User: The target is the tRNA threonylcarbamoyladenosine biosynthesis protein TsaE from a Clostridiaceae bacterium.

Target sequence: MQEKFYQTNSVKETYLFGEALGRCLVAGDILALAGELGAGKTTITHGIAQGLGITSPISSPTFTLLFEHPAGTKNLPLFHFDAYRIADEAEWYDAGFMEYFDNQGVVIIEWADKIKNVLPQTAKWLYITTDIAQPDQRVFRLSLEHNANFNWKNLIPWAITQESFMENRNGTDN

Starting minibinder: MTEEDLEILEGAKEAHEYFSKKIEEFEASDLSDVAKLYYAGLKNNHSVQSKVLKEETPDTKQLIELRELAKEIVEGVEEN

In silico complex, binder last:
């Protein structure tokens, strides 16, 4: 697995980072989002959808579990899940949601840590954290298998060092 | 600091100055919208380099990572 770290300092930057990330995704990609309530999952999902060329409105499918977005300008449909209400992995299988993992389009899963064990090793993970002292700042850890075709250059504008990531999360001078 | 850490610190000061010149060069350029994103990232990175270099005991591992990121960002400005 490769890990890289990113920081945004405004809602606009978070949207632009999401758009750049969306341009890196291809059919068959699964992007698992993990972060506490209010971490900005909706903002980044809007950005990612923009980068995918999706033209239909984005909102979290917390109650319906899934919103299907038809392919937009890039011929990539988006399957947007929210696993917050899933009780266990068996419920995920019983709903037939594994069918969406078959290279038809891009899958985004909010609260994906609740179903971590059903996700393939090829899933990309984006962990989002906040700093209460800097409410518009977001810090990201992007984790994926080594992939020579993943365009990391698109994300470089927001890249930070691992040391900067660790400092932001812990925030102490003691 | 170790002798190795002192060598890394000297290299980091040289790299910081190199990136200062790149920032001046890009500031005088008519950058595309995409290149402007990379340029903003370079300025942010350079600011962190300056902060770390001013510490009593600079984090040499962080300075290496900052330098490598800055190189990639400069490439991104020049390619766009």
């Amino acid at each position: 697995m490769q890990e890289k770290f990113y920081q945004t300092n405004s809602v606009k930057e978070t949207y632009l980072f999401g758009e750049a990330l969306g341009r890196c995704l291809v059919a068959g990609d699964i992007l698992a989002l993990a972060g506490e309530l209010g971490a900005g999952k909706t903002t980044i999902t809007h950005g990612i959808a923009q980068g995918l060329g999706i033209t239909s409105p984005i909102s979290s499918p917390t109650f319906t579990l899934l919103f299907e977005h038809p392919a937009g300008t890039k011929n990539l449909p988006l399957f947007h899940f929210d696993a917050y209400r899933i009780a266990d992995e068996a419920e995920w299988y019983d709903a037939g949601f594994m069918e969406y993992f078959d290279n038809q389009g891009v899958v985004i899963i909010e609260w994906a840590d609740k179903i971590k064990n059903v996700l393939p090793q090829t899933a990309k993970w984006l962990y989002i954290t906040t700093d209460i002292a800097q409410p518009d700042q977001r810090v990201f850890r992007l984790s994926l298998e080594h992939n020579a075709n993943f365009n990391w250059k698109n994300l470089i504008p927001w890249a930070i060092t691992q040391e900067s990531f660790m400092e932001n999360r812990n925030g102490t001078d003691n | 600091m170790t002798e190795e850490d002192l060598e890394i610190l000297e290299g980091a000061k040289e790299a910081h100055e190199y990136f200062s010149k790149k920032i001046e060069e890009f500031e005088a350029s008519d950058l595309s919208d995409v290149a402007k994103l990379y340029y903003a990232g370079l300025k942010n990175n350079h600011s962190v380099q300056s902060k770390v270099l001013k510490e009593e005991t600079p984090d040499t591992k962080q300075l290496i990572e900052l330098r490598e990121l800055a190189k990639e960002i400069v490439e991104g400005v020049e390619e766009n």

All structures and binding effects discussed here are computed, not measured.

What does L69V+E72D do to the binder?

Model: Predicted affinity is much lower. In the parent sequence, both residues sit on helix 3, with L69 against target A159 and I160, and E72 against target I156. Both mutations shorten the side chain and may loosen that packing, though the variant has no reliable modelled position on the target.

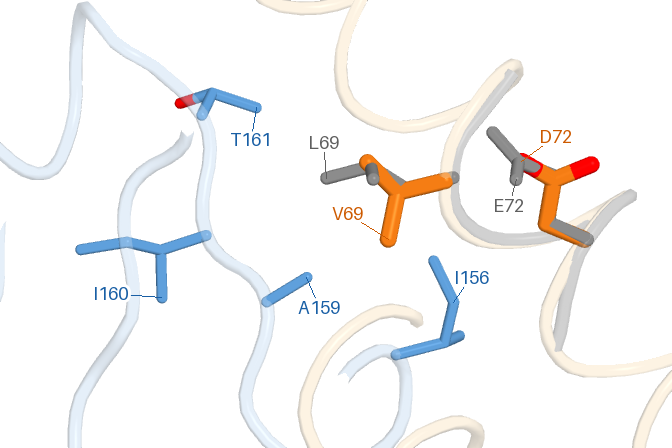
L69V+E72D overlaid on the parent pose, with old side chains gray, new ones orange, and target I156, A159, I160 and T161 blue. Only one of the repeated predictions is pictured each time, with dashes for its possible hydrogen bonds; the discussion ignores those that don't recur across predictions.

User: What about E65L?

Model: Computed binding goes down. Binder E65, on helix 3, lies near the like charge of target E163, so leucine might be expected to relieve repulsion. The contacts do not explain the loss.

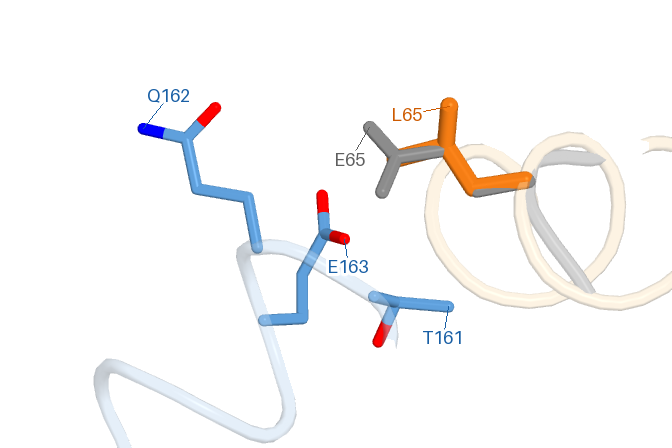
E65L overlaid on the parent pose, near target T161, Q162 and E163.

User: And L69V alone?

Model: It is predicted to destabilize the complex greatly, even with binder E72 intact. Valine is one carbon smaller than leucine and may fill the space beside target A159 and I160 poorly.

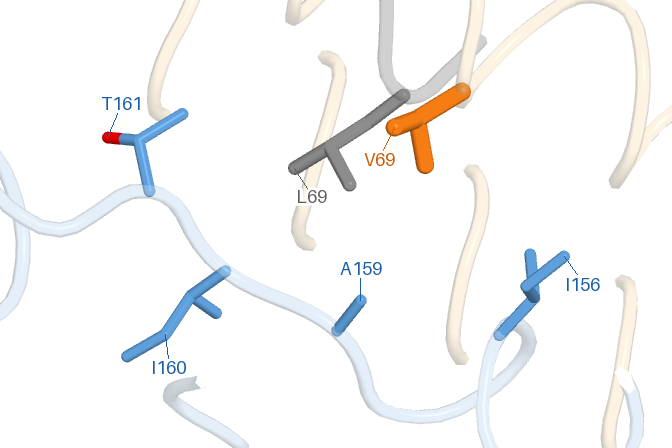
L69V beside target I156, A159, I160 and T161.

User: How does D59N+Q62K+E65S fare?

Model: This design is far inferior by the score. It removes two negative charges near target E163, including the binder's loop residue D59. It also replaces Q62 on helix 3, which hydrogen-bonds to target T161 and S164. Losing those bonds could outweigh any charge relief, but the effects cannot be separated.

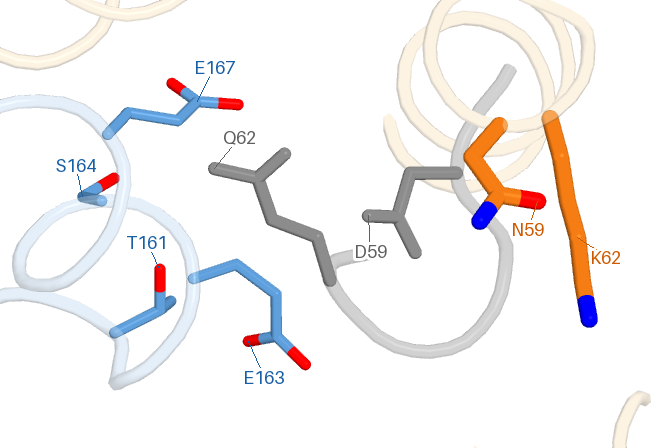
Q62K and D59N overlaid on the parent pose, near target T161, E163, S164 and E167.

User: What happens with L37F+Y38I+E65Q?

Model: The design is much less likely to bind, by the model. On the parent's helix 2, L37 touches target P157, while Y38 rests against target I156 and P157 and hydrogen-bonds to the K153 backbone. Isoleucine lacks tyrosine's ring and hydroxyl, although either accompanying mutation could also contribute.

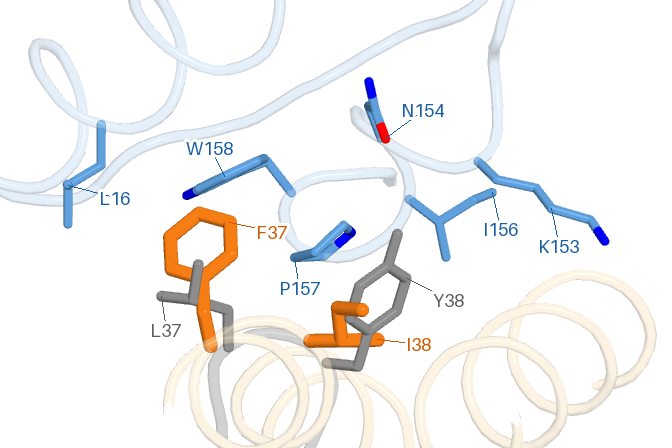
Y38I and L37F overlaid on the parent pose, near target K153, I156, P157 and W158.

User: And V48S+Q62L?

Model: Predicted affinity is lower. Binder V48, on helix 2, only grazes target S164, whereas binder Q62 makes hydrogen bonds that a leucine side chain cannot. That suggests Q62L matters more, without isolating it.

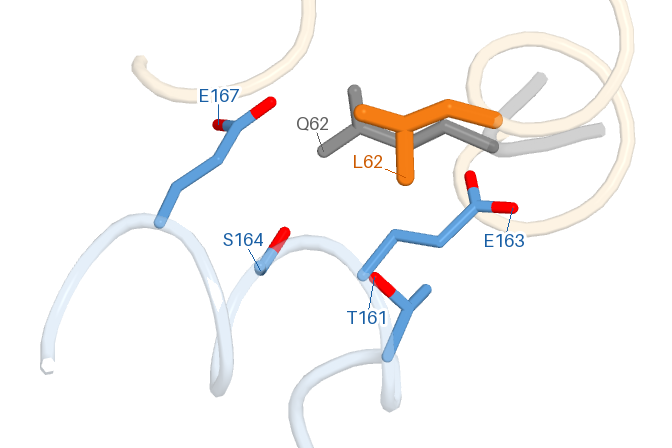
Q62L beside target T161, E163, S164 and E167.

User: What does Y38I+D59I+E75Q do?

Model: Computed binding goes down sharply. Besides replacing the binder's aromatic Y38 and acidic D59, it neutralizes E75 on helix 3, which forms a salt bridge with target K153. The ring and the charge pair are both plausible losses.

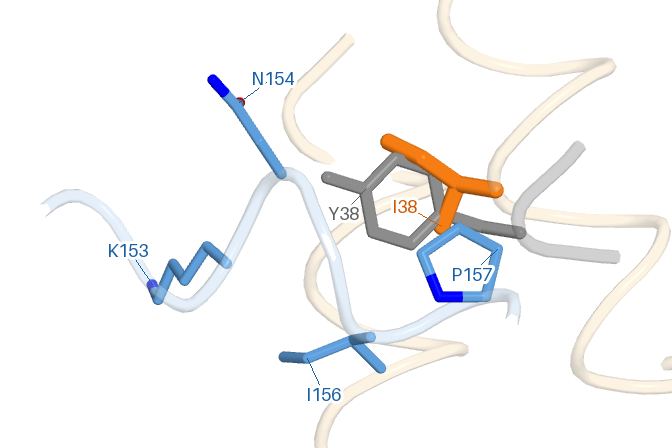
Y38I beside target K153, N154, I156 and P157.

User: How about Y38D+E72Y?

Model: By the score, it is far inferior. Both original residues touch target I156. Aspartate would put a short, charged group beside that hydrophobic patch, and the new tyrosine at binder position 72 either fails to compensate or adds its own cost.

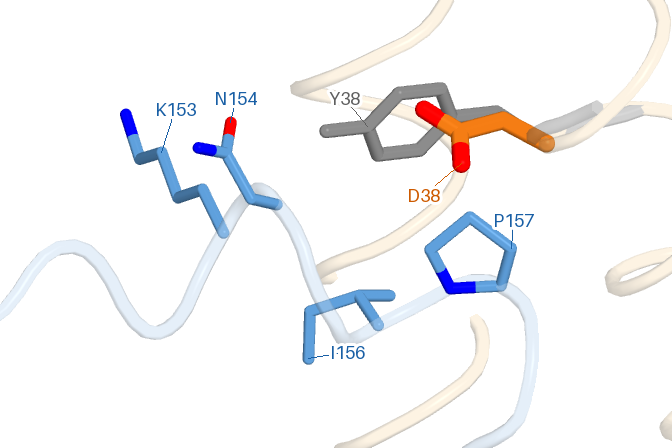
Y38D overlaid on the parent pose, near target K153, I156 and P157.

User: And L66Y+E72D?

Model: The pair is predicted to destabilize the complex, so the starting design remains the parent sequence. Binder L66, on helix 3, lies against target T161. Tyrosine may crowd that spot, or the shorter D72 may fall short of target I156, but the variant's placement is too uncertain to tell.

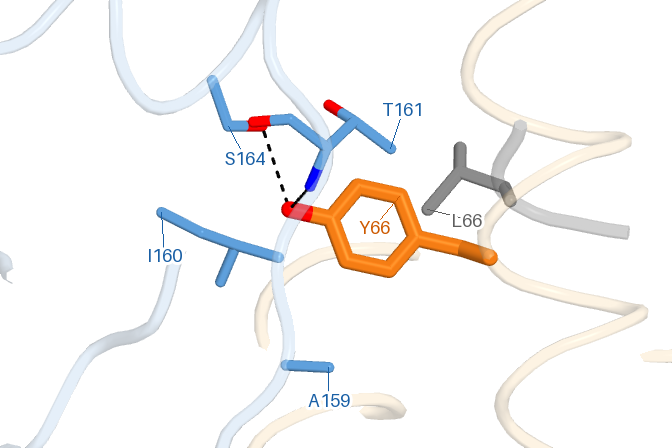
L66Y beside target A159, I160, T161 and S164.

User: What does L69I do?

Model: Predicted affinity is much higher, and this design becomes the parent sequence. Leucine contacts target A159 and I160, while isoleucine contacts A159 and I156. The two are the same size, but isoleucine branches closer to the backbone. Valine shares that branching and fares poorly, so the site seems to favor this shape together with sufficient length.

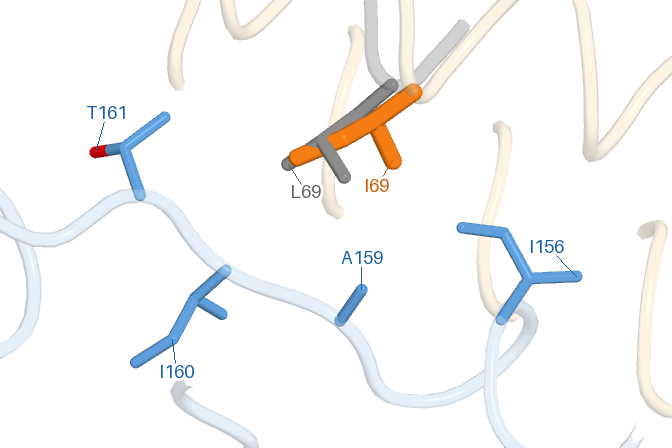
L69I beside target I156, A159, I160 and T161.

User: What about E27D+Q62E+E65D?

Model: The model makes binding much less likely than for the new parent sequence. Binder E62 keeps the hydrogen bonds to target T161 and S164 but brings a negative charge near target E167. Binder D65 sits near the like charge of target E163, which E65 only brushes. Position 27, on binder helix 1, makes no lasting contact either way. Repulsion is a plausible cause, despite a new salt bridge from binder E79 to target K153.

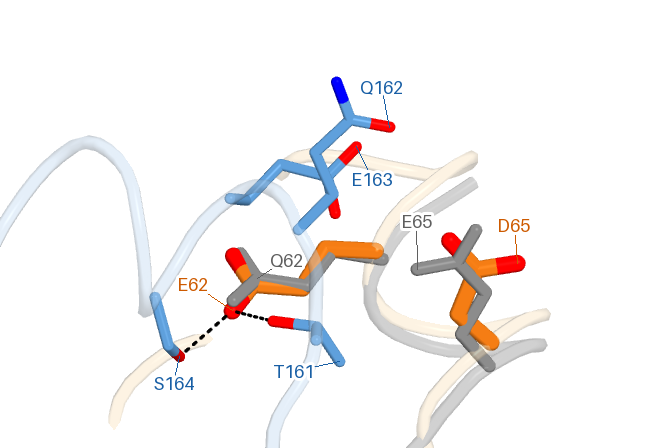
Q62E and E65D beside target T161, Q162, E163 and S164.

User: How does Y38F+N44R+L66V compare?

Model: Computed binding goes up, and all three mutations enter the parent sequence. On binder helix 2, N44 only skims target N9, whereas R44 hydrogen-bonds to the backbone of target P157. Binder F38 keeps the ring contacts with target I156 and P157, suggesting the hydroxyl is dispensable, and V66 still meets target T161.

Elsewhere, binder N45 and E65 gain hydrogen bonds to the target backbone at A159 and Q162, respectively, while I69 trades target I156 for T161. No single mutation can take the credit from this comparison.

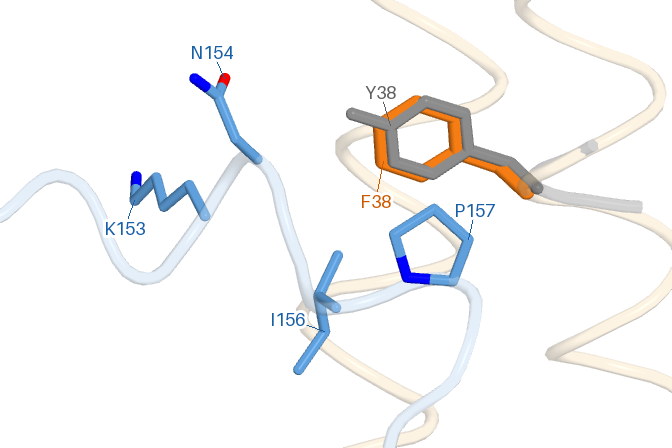
Y38F beside target K153, N154, I156 and P157.

User: And N45V+E65L+I69V?

Model: This is predicted to destabilize the complex severely. Nonpolar side chains cannot reproduce the hydrogen bonds of binder N45 and E65, and valine trims the residue lying against target A159, I160 and T161. The result agrees with the earlier single mutations at binder positions 65 and 69.

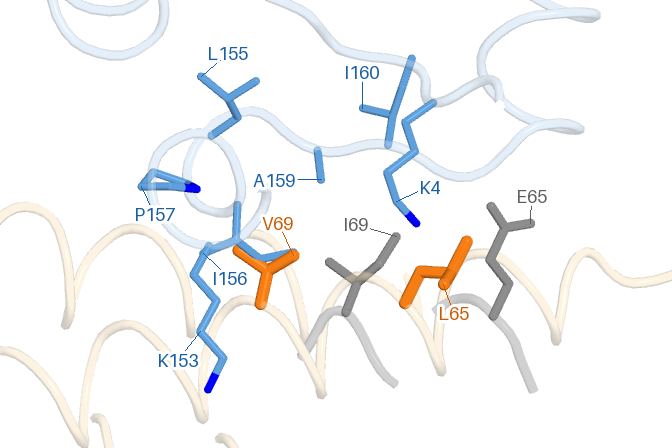
I69V and E65L overlaid on the parent pose, with target I156, P157, A159 and I160.

User: What happens with R44M+I69M?

Model: Predicted affinity is far lower. Methionine cannot donate arginine's hydrogen bond to the target P157 backbone, and at binder position 69 it replaces a compact, branched side chain with a flexible one. Either change could be responsible.

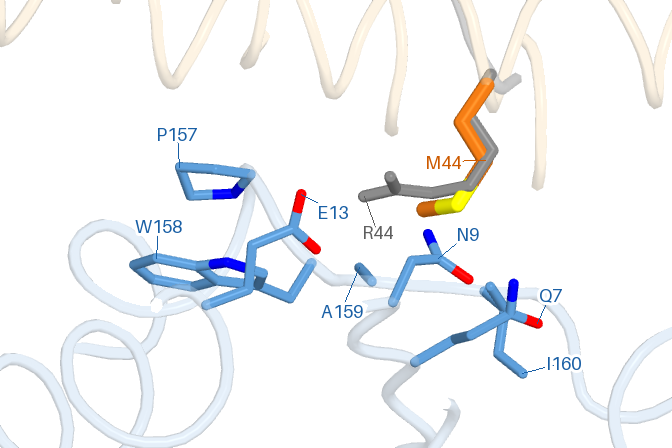
R44M beside target N9, P157, W158 and A159.

User: What about V66L+I73A?

Model: The design is superior by the score and becomes the parent sequence. The restored binder L66 touches target T161, as valine does, while A73 on helix 3 retains little of isoleucine's contact with target I156. Binder L37 gains contact with target P157, and target K153 gains packing from F38 and a salt bridge from E75. Binder N45 loses its hydrogen bond, and I69 leaves target T161. The smaller alanine may let the helices settle differently, but neither mutation is isolated.

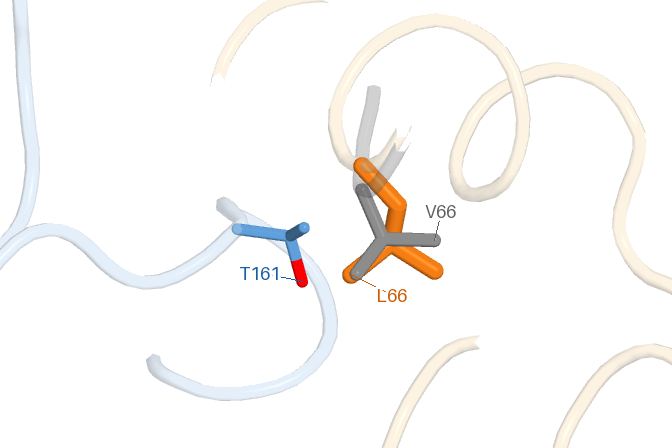
V66L beside target T161.

User: What does R44A do?

Model: Computed binding goes down steeply. Alanine makes no persistent target contact, the hydrogen bond to the target P157 backbone disappears, and binder F38 loses target K153. This single mutation supports an important role for arginine, probably through its long reach and hydrogen-bond donors.

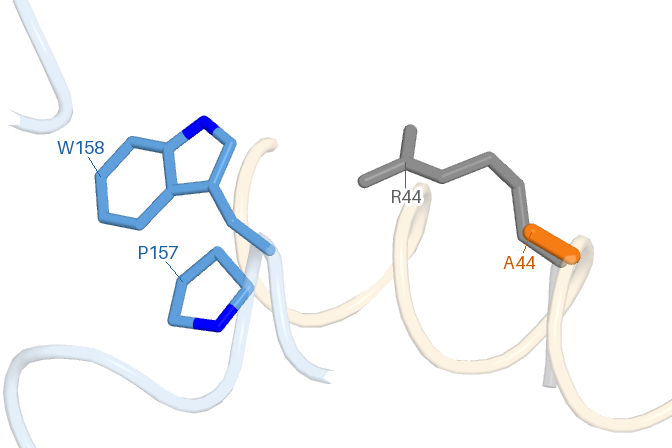
R44A beside target P157 and W158.

User: And K51L?

Model: It is much less likely to bind, by the model. Binder K51, on helix 2, has no consistent contact with the target, and the variant cannot be placed reliably, so the contacts leave this result unexplained.

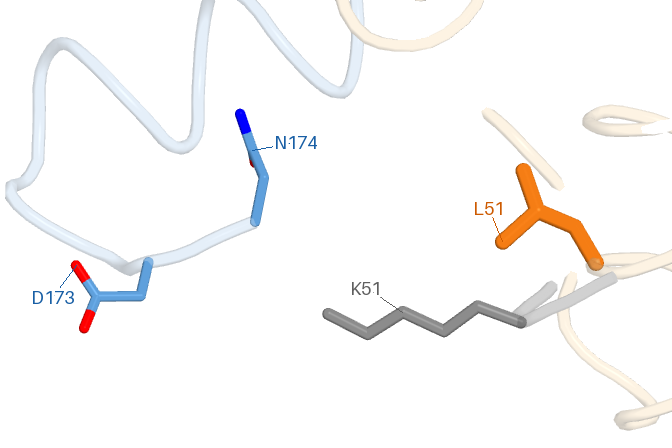
K51L overlaid on the parent pose, with target D173 and N174.

User: Which design ranks highest overall, and what does this target want from a binder?

Model: The highest-ranked design carries Y38F+N44R+L69I+I73A, and its predicted affinity is much higher than that of the start.

Its sequence is: MTEEDLEILEGAKEAHEYFSKKIEEFEASDLSDVAKLFYAGLKRNHSVQSKVLKEETPDTKQLIELREIAKEAVEGVEEN

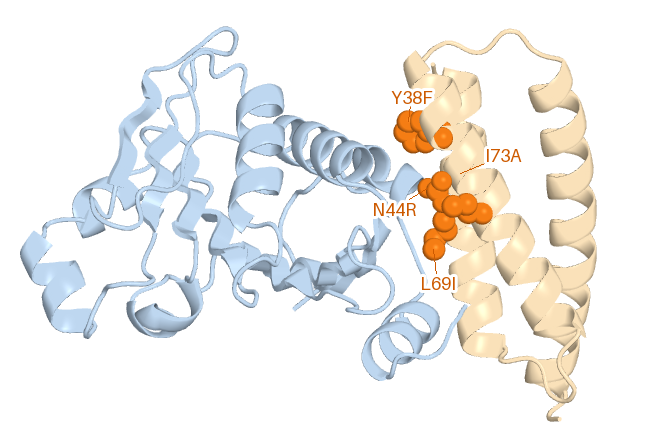
The whole final complex, with the target pale blue, the binder pale orange, and side chains that differ from the start as orange spheres.

Its confidently modelled interface sets binder helices 2 and 3 against the target stretch from K153 to S164. The predictions favor isoleucine at binder position 69, against target A159 and I160, an aromatic ring at 38, against target K153, I156 and P157, and arginine at 44, reaching the target P157 backbone. Binder L37, L66 and E72 extend the packing, and alanine suffices at 73 alongside L66.

Around this core, the favored design keeps polar partners: binder Q62 for target T161, E65 for the target Q162 backbone, and E75 for target K153. The predictions argue against valine at binder position 69, alanine at 44, and leucine at 51 or 65. With less certainty, because the mutations come in groups, they also disfavor losing the ring at 38 or replacing Q62, including with an acid near target E163 and E167.